Side-chain preferences at a nanobody interface with a DUF2283 protein

The surface covered by this nanobody spans loops and neighbouring strands of a DUF2283 domain-containing protein from Bacillota. It combines hydrophobic side chains with exposed backbone and several charges. None of the binders described here has been made or assayed, so structures and binding effects alike are predictions.

Target sequence: MTRAPKIINNALTKYDKSHDVLHIFFFPELLSVDDEEFPGIVIRRAVRDDRITGITILDFSRKDEDLLNNLLPEFDFSGLHKQIIQ

Starting nanobody (VHH): DVQLVESGGGLVQPGGSLRLSCAASGFTFRITEMGWFRQAPGKEREFIGAIEVSSGSTFYAVSVKGRFTISRDNSKNTLYLQMNSLRPEDTAVYYCAAIVVDPNDPPNNATYWGQGTLVTVSS

Predicted starting complex, target first:
Amino acid sequence: MTRAPKIINNALTKYDKSHDVLHIFFFPELLSVDDEEFPGIVIRRAVRDDRITGITILDFSRKDEDLLNNLLPEFDFSGLHKQIIQ
Amino acid sequence: DVQLVESGGGLVQPGGSLRLSCAASGFTFRITEMGWFRQAPGKEREFIGAIEVSSGSTFYAVSVKGRFTISRDNSKNTLYLQMNSLRPEDTAVYYCAAIVVDPNDPPNNATYWGQGTLVTVSS
């Protein structure tokens, strides 16, 4: 059984309910640049090695979790709406 | 308020050297990394190199490795960029950047930028 989201659960998250924006931080201490690599999805990448240091999802409640999983396959967004939007 | 002020830019001949400084002030939180970027006319901003403040570990873009050296004076909160063997393609506005961590509100962690200092490498 693969029930728990594996990567997102270990990251710091902050949900801005009034604007429906989810911020996910993996390495908030690393110098990074932001890029909206997909519509409404901003990826922060470390300048040192291009690893993803954060993700910002606009209109989060309306983004399909399966779409997110397809766009960013190294992460598992399953169940995240229920975990965050409460 | 975090302020980053670059200095040391100017005109230098090819093959020459120049040392840039970036003085950091006004922060109440911890700077965790500092770095240098540059932007030539009509080009996107290019990463040059950075230093981890706590360890002193440095890393550089391939285009400048072996020619540029980053160092930091912890007692003065000053970042340096020593540029050697300068080439005309190094002509750009050079920017200092720092990431400031607020441990209580990570979404407000931000990269702060200086105003830039112009370096011109020309005969």
């Amino acid at each position: 059984m693969t029930r728990a989201p594996k990567i997102i659960n270990n990251a710091l998250t902050k949900y801005d309910k009034s604007h429906d924006v989810l911020h996910i931080f993996f390495f908030p201490e690393l110098l990074s640049v932001d890029d909206e690599e997909f519509p409404g999805i901003v990826i922060r990448r470390a300048v040192r090695d291009d690893r993803i240091t954060g993700i910002t999802i606009l209109d989060f409640s309306r983004k399909d979790e399966d779409l997110l999983n397809n766009l960013l396959p190294e992460f598992d967004f399953s169940g995240l709406h229920k975990q965050i939007i409460q | 308020d975090v302020q980053l002020v670059e200095s040391g830019g100017g005109l230098v001949q090819p093959g020459g050297s120049l040392r840039l400084s970036c003085a950091a002030s006004g922060f109440t939180f911890r700077i965790t990394e500092m770095g240098w970027f540059r932007q030539a006319p009509g080009k996107e901003r290019e990463f040059i190199g950075a230093i981890e403040v706590s360890s002193g570990s440095t890393f550089y873009a391939v285009s400048v490795k072996g020619r540029f050296t980053i160092s930091r004076d912890n007692s003065k909160n000053t970042l340096y960029l020593q540029m050697n063997s300068l080439r005309p393609e190094d002509t750009a506005v050079y920017y200092c950047a720092a990431i400031v961590v607020d441990p209580n509100d990570p979404p407000n962690n931000a990269t702060y930028w200086g105003q830039g200092t112009l370096v011109t490498v020309s005969s």

Numbering is sequential along each chain and follows no antibody scheme. The binder meets the target through its hypervariable loops, CDR1 to CDR3, and its framework residues Phe37 and Phe47. Each candidate is made from and compared with the baseline, the best design so far, and its mutations are discarded unless stated otherwise.

(1) Binder glutamate 33, in CDR1, is mutated to tyrosine. The glutamate lies against target Leu30 and Leu31, hydrogen-bonds to the Leu31 backbone and forms a salt bridge with Arg48. The candidate ranks worse. No reliable binding geometry emerges, but a bulky, neutral ring probably cannot reproduce the carboxylate's polar interactions.

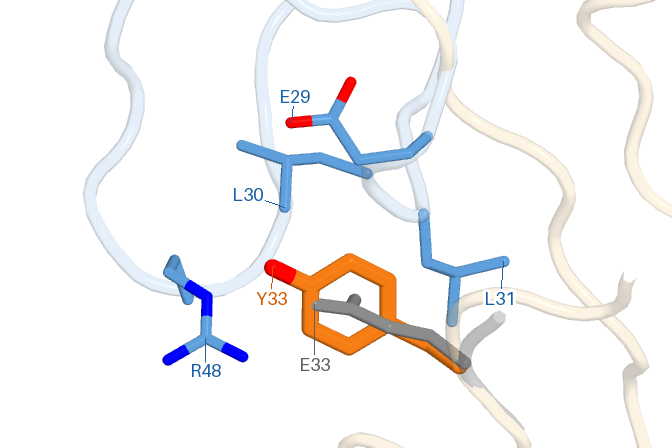
Glutamate 33 (old side chain, gray) to tyrosine (new, orange), overlaid on the baseline pose, with target Glu29, Leu30, Leu31 and Arg48 in blue. These views use one predicted model apiece and draw its polar contacts as dashes; some don't hold up in repeat predictions, and the text doesn't count them.

(2) This candidate combines threonine 32 to valine, phenylalanine 59 to threonine and isoleucine 99 to leucine. On the target, Thr32 hydrogen-bonds to the Glu29 backbone, Phe59 rests against Val47 and Arg48, and Ile99 covers Glu29 through Leu31. Predicted binding is reduced. The pose is uncertain, though losing a hydroxyl or an aromatic surface could contribute.

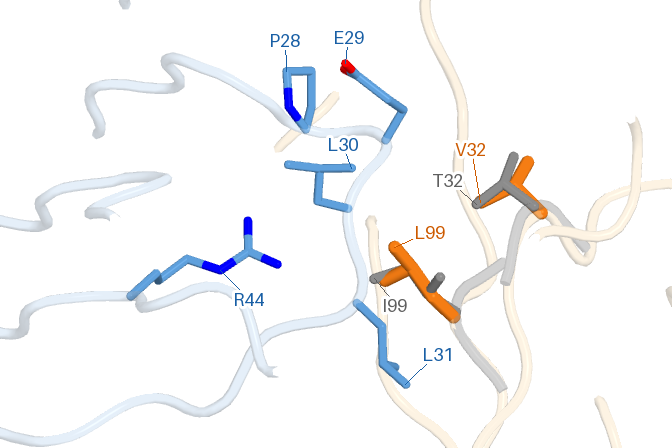
Isoleucine 99 to leucine and threonine 32 to valine, with target Pro28 through Leu31 and Arg44.

(3) Serine 55 to glycine and valine 100 to alanine, both at sites without persistent target contact, accompany proline 107 to alanine. Pro107 touches target Lys14 and Phe25. The candidate underperforms in silico. It cannot be placed reliably on the target, so contacts offer no explanation.

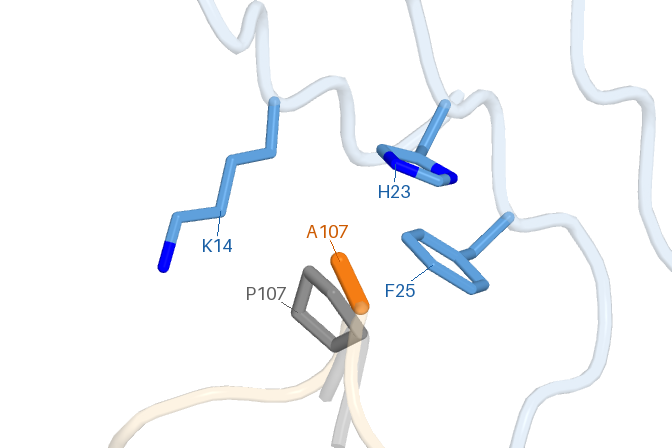
Proline 107 to alanine, overlaid on the baseline pose, with target Lys14, His23 and Phe25.

(4) The mutations are glutamate 33 to isoleucine, isoleucine 99 to tyrosine and asparagine 109 to valine. All the original residues engage the target's Pro28–Leu31 loop, Asn109 through a hydrogen bond to the Pro28 backbone. The combination is predicted to destabilize the complex. New contacts are unresolved, but isoleucine and valine cannot form side-chain hydrogen bonds, a plausible cost.

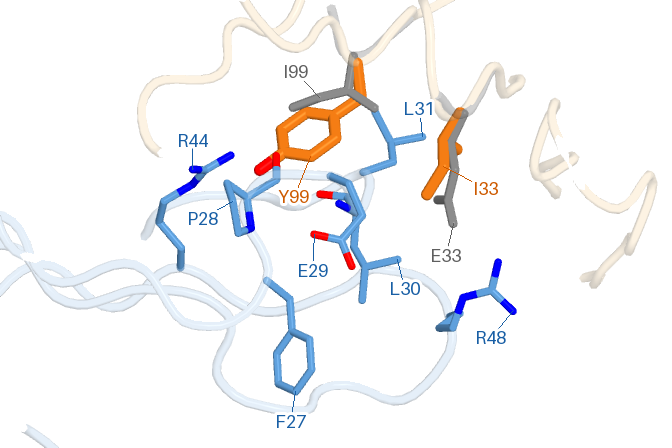
Isoleucine 99 to tyrosine and glutamate 33 to isoleucine, overlaid on the baseline pose, with target Phe27 through Leu31 and Arg48.

(5) Phenylalanine 59, the CDR2 residue lying against target Val47 and Arg48, is mutated to glutamate. The candidate ranks worse and yields no dependable pose. Although glutamate could in principle pair with the arginine, this site appears to prefer a broad nonpolar face.

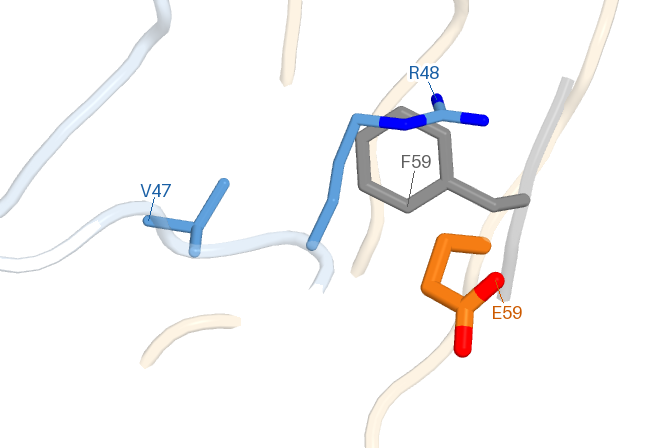
Phenylalanine 59 to glutamate, with target Val47 and Arg48.

(6) Serine 55 to glycine and proline 107 to alanine recur, now with isoleucine 99 to lysine. Ser55 has no lasting contact, Pro107 meets target Lys14 and Phe25, and Ile99 meets target Glu29 through Leu31. The candidate ranks far better and becomes the baseline, carrying all three mutations forward. Lys99 keeps the isoleucine's contacts and adds a hydrogen bond to the target's Pro28 backbone. Ala107 keeps the proline's and adds target Leu12, while Gly55 remains uninvolved. Elsewhere, binder Asn109 gains target Phe25, Thr32 loses target Glu29, and Phe37 loses target Val47. Lysine may suit the loop because its hydrocarbon stem packs while its amine reaches backbone. Comparison with candidate 3 supports this reading without isolating the mutation, since that candidate also alters Val100.

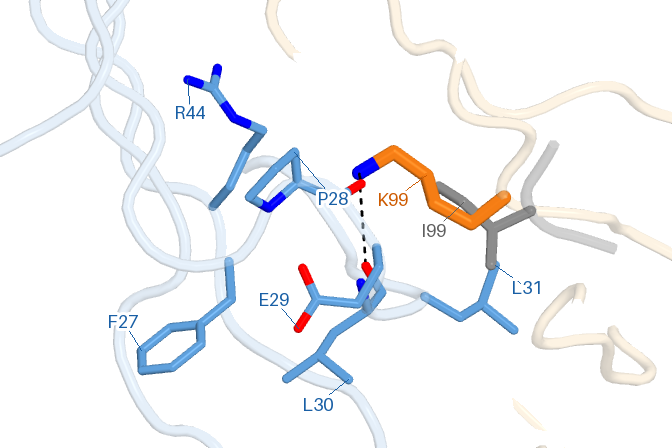
Isoleucine 99 to lysine, with target Phe27 through Leu31 and Arg44.

(7) Phenylalanine 59 to methionine is combined with alanine 98 to valine and valine 101 to leucine. Phe59 contacts target Val47 and Arg48, Val101 contacts target Glu29, and Ala98 has no regular partner. Predicted binding is sharply reduced. With no trustworthy pose, loss of the ring and crowding within CDR3 both remain possible causes.

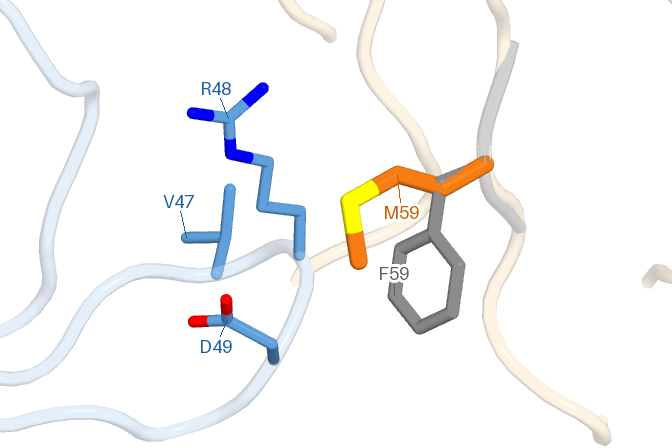
Phenylalanine 59 to methionine, overlaid on the baseline pose, with target Val47, Arg48 and Asp49.

(8) Isoleucine 31, a CDR1 residue without sustained target contact, is mutated to proline. The mutation is predicted to stabilize the complex and joins the baseline. Pro31 makes no sustained contact either, but Thr32 regains target Glu29, including the backbone hydrogen bond, and Phe37 regains target Val47. Meanwhile, binder Glu52 loses its packing and salt bridge with target Arg48, and Lys99 loses its hydrogen bond while still touching target Pro28. The benefit is probably indirect: proline restricts backbone rotation and may hold CDR1 in a suitable shape.

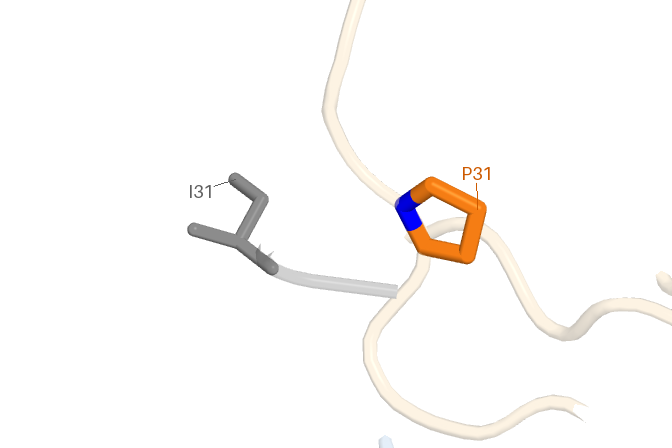
Isoleucine 31 to proline, with the previous binder overlaid on the new pose and no target residue near enough to draw.

(9) This candidate carries alanine 97 to lysine, lysine 99 to alanine and proline 106 to leucine. On the target, Ala97 grazes Leu31, Lys99 lies along Pro28, Glu29 and Leu31, and Pro106 touches Leu12. It underperforms in silico. Lys97 meets target Leu31 and hydrogen-bonds to the Ser32 backbone, Leu106 adds target Phe25, and binder Asp105 gains a salt bridge to target Lys14. However, Ala99 retains only target Leu31, and Asn109 leaves target Phe25 and Pro28. The losses around Pro28 may outweigh the gains.

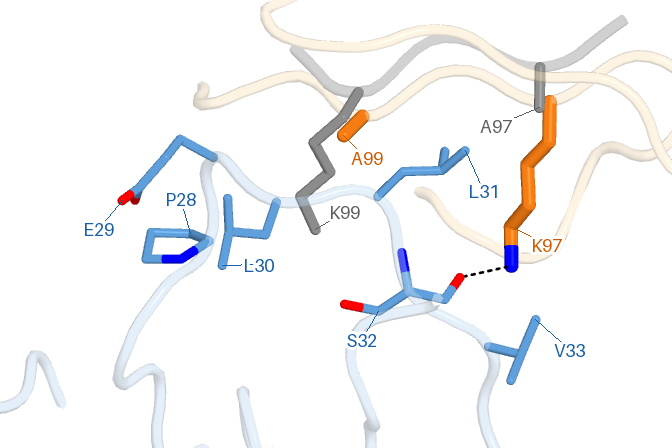
Lysine 99 to alanine and alanine 97 to lysine, with target Pro28 through Val33.

(10) Lysine 99, in contact with target Pro28, Glu29 and Leu31, is mutated to asparagine on its own. The candidate ranks far worse. The nanobody adopts a different pose, in which Asn99 hydrogen-bonds to the backbone of target Tyr15. A short, neutral amide seems unable to replace lysine along the loop.

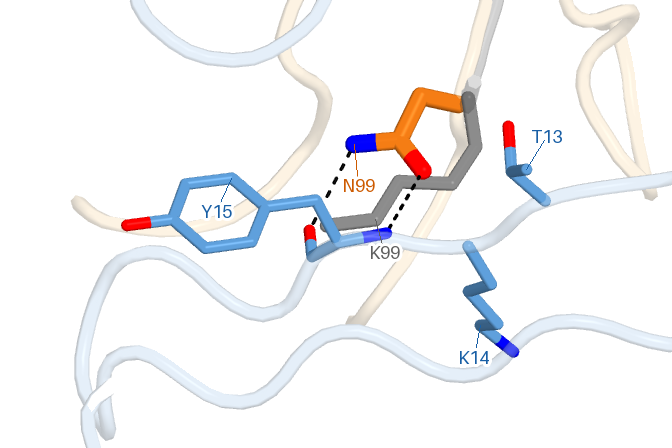
Lysine 99 to asparagine, with the baseline binder overlaid on the new pose beside target Thr13, Lys14 and Tyr15.

(11) Glycine 35 to aspartate accompanies lysine 99 to phenylalanine and asparagine 109 to serine. Gly35 skims target Leu31, Lys99 follows the same loop, and Asn109 touches target Phe25 and Pro28. The set is predicted to destabilize the complex strongly. No clear pose results; a charge beside the leucine or either CDR3 replacement could be responsible.

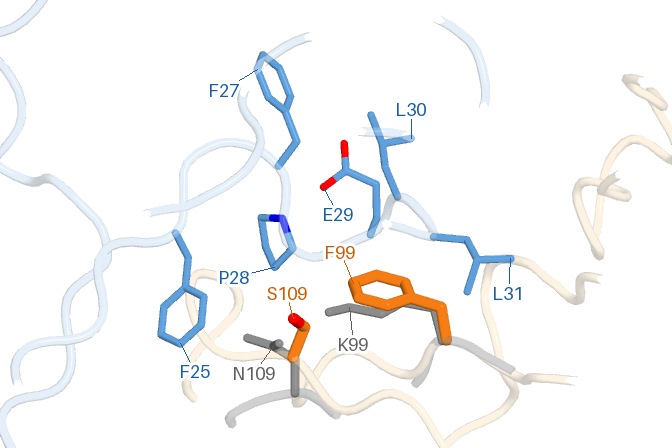
Lysine 99 to phenylalanine and asparagine 109 to serine, overlaid on the baseline pose, with target Phe25 and Phe27 through Leu31.

(12) The mutations are methionine 34 to phenylalanine, proline 106 to leucine and asparagine 109 to methionine. On the target, Met34 brushes Leu31, Pro106 meets Leu12, and Asn109 meets Phe25 and Pro28. Predicted binding is greatly reduced. Phe34 remains marginal, Leu106 trades target Leu12 for Pro28, and Met109 adds target Arg44. Binder Lys99 shifts from target Pro28 to Leu30, Glu33 loses target Leu30, and Glu52 recovers its salt bridge. The larger CDR3 residues may be displacing their neighbours.

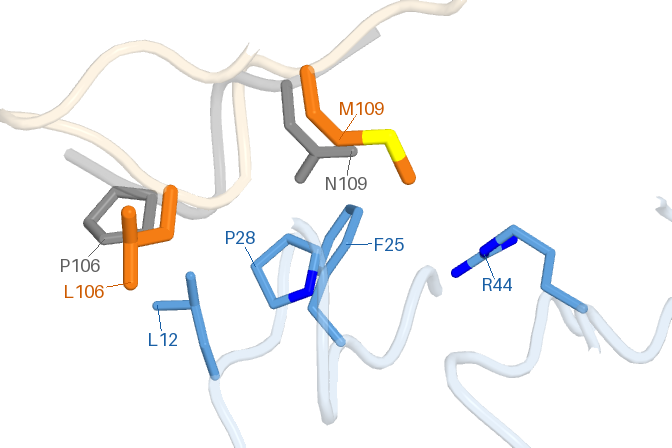
Asparagine 109 to methionine and proline 106 to leucine, with target Leu12, Phe25, Pro28 and Arg44.

(13) Glutamate 33 to aspartate is joined by valine 101 to aspartate and asparagine 109 to arginine. Glu33 engages target Leu30, Leu31 and Arg48, Val101 target Pro28 and Glu29, and Asn109 target Phe25 and Pro28. The candidate underperforms heavily in silico, and its placement is uncertain. Asp33 may lack reach, Asp101 may repel target Glu29, and Arg109 may be too large.

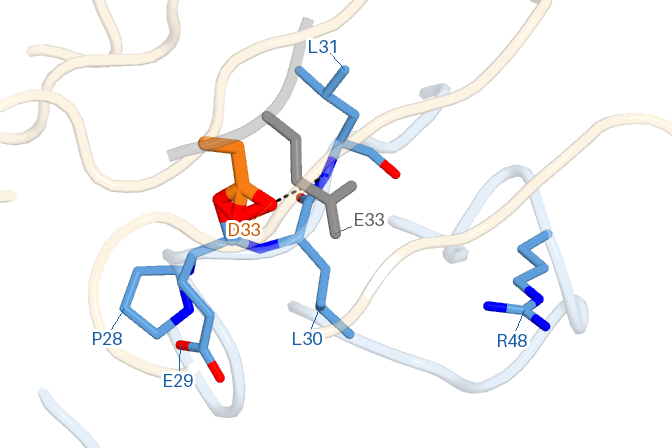
Glutamate 33 to aspartate, with target Pro28 through Leu31 and Arg48.

(14) This candidate combines threonine 32 to serine, glutamate 33 to arginine and valine 101 to isoleucine. Thr32 and Val101 both touch target Glu29, while Glu33 pairs with target Arg48. It ranks far worse. Repulsion between the arginines is a reasonable inference, although there is no reliable model of the contacts and the mutations cannot be separated.

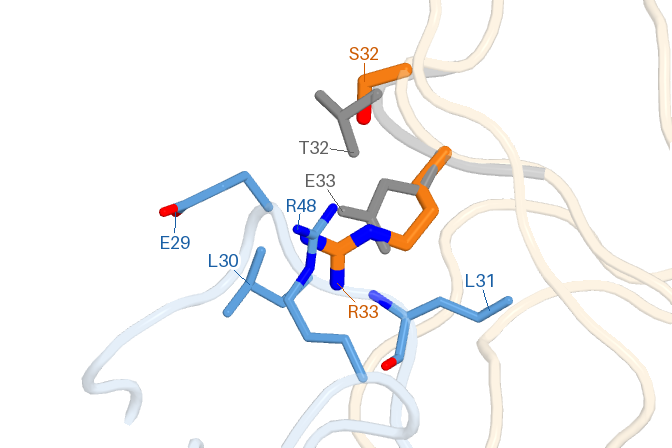
Glutamate 33 to arginine and threonine 32 to serine, overlaid on the baseline pose, with target Glu29 through Leu31 and Arg48.

(15) Asparagine 109, which sits against target Phe25 and Pro28, is mutated to isoleucine. Predicted binding is greatly reduced. Ile109 touches the same residues, and binder Lys99 moves from target Pro28 to Leu30. These modest differences do not explain so large an effect; asparagine may support a CDR3 conformation that a branched side chain disfavours.

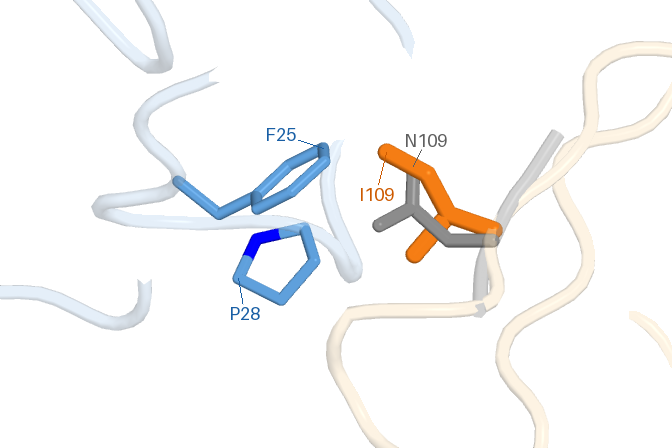
Asparagine 109 to isoleucine, with target Phe25 and Pro28.

(16) Threonine 32, which contacts target Glu29 and hydrogen-bonds to its backbone, is mutated to asparagine. Predicted binding is essentially unchanged, and the baseline keeps threonine. Asn32 preserves the contact without the hydrogen bond, suggesting that this bond contributes little.

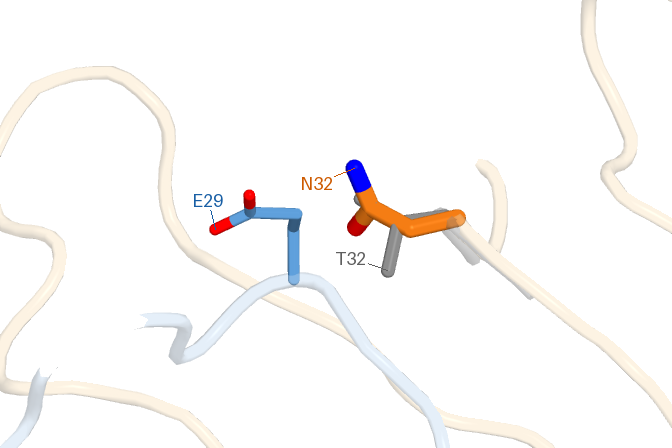
Threonine 32 to asparagine, with target Glu29.

(17) Glutamate 33 to isoleucine comes with lysine 99 to phenylalanine and proline 106 to isoleucine. Glu33 and Lys99 engage the target's Pro28–Leu31 loop, Glu33 also reaches target Arg48, and Pro106 touches target Leu12. The mutations are predicted to destabilize the complex severely. The geometry is unresolved, but added hydrophobicity apparently cannot compensate for the side chains removed.

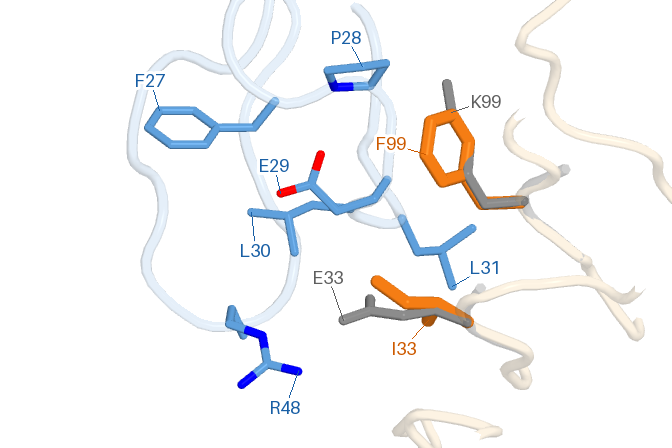
Glutamate 33 to isoleucine and lysine 99 to phenylalanine, overlaid on the baseline pose, with target Phe27 through Leu31 and Arg48.

(18) Threonine 32 to serine is combined with glycine 35 to glutamate and alanine 50 to glycine. Thr32 hydrogen-bonds to target Glu29, whereas Gly35 and Ala50 only brush target Leu31. The candidate ranks far worse, with no well-defined pose. As in candidate 11, an acid at binder position 35 might be buried unfavourably, though neither candidate isolates it.

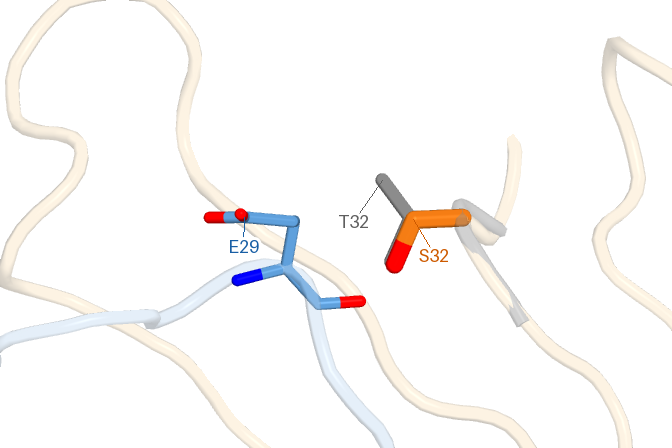
Threonine 32 to serine, overlaid on the baseline pose, with target Glu29.

The best design overall is candidate 8, which carries isoleucine 31 to proline, serine 55 to glycine, isoleucine 99 to lysine and proline 107 to alanine. It ranks far better than the starting nanobody, and its interface is modelled with moderate confidence.

Final sequence: DVQLVESGGGLVQPGGSLRLSCAASGFTFRPTEMGWFRQAPGKEREFIGAIEVSGGSTFYAVSVKGRFTISRDNSKNTLYLQMNSLRPEDTAVYYCAAKVVDPNDPANNATYWGQGTLVTVSS

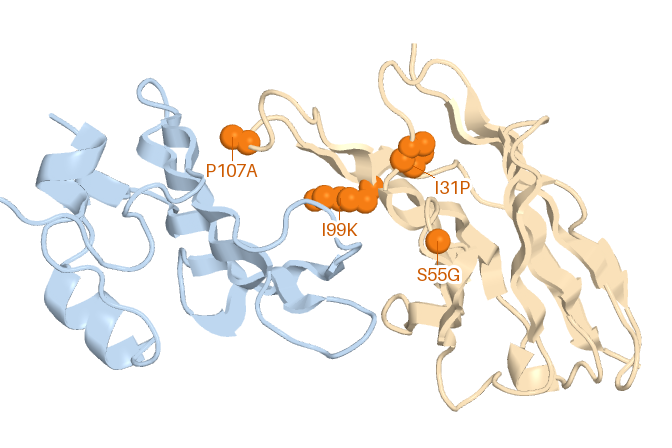
The final complex, with the target pale blue, the binder pale orange and side chains that differ from the start as orange spheres.

The predictions favour a binder that meets the target's Pro28–Leu31 loop with side chains combining reach and charge: glutamate at position 33, linking the Leu31 backbone and Arg48, and lysine at 99, lying along the loop. They also favour phenylalanine at 59 against target Val47 and Arg48, asparagine at 109 beside target Phe25 and Pro28, and proline at 31, probably for loop shape. Single mutations support each of these preferences. Nonpolar contacts, not examined individually, complete the interface: binder Phe37 and Phe47 cover the target's Leu31, Val33 and Val47 patch, Val101 adjoins target Pro28 and Glu29, and Pro106 and Ala107 cover target Leu12 and Phe25. Binder position 32 accepts threonine or asparagine.

The predictions disfavour replacing binder Glu33, shortening Lys99, or placing an acid at 59 or a branched hydrophobe at 109. More tentatively, they argue against acids at 35 and larger aliphatic residues at 106. On this surface, extra contacts or greater hydrophobicity do not by themselves improve predicted binding.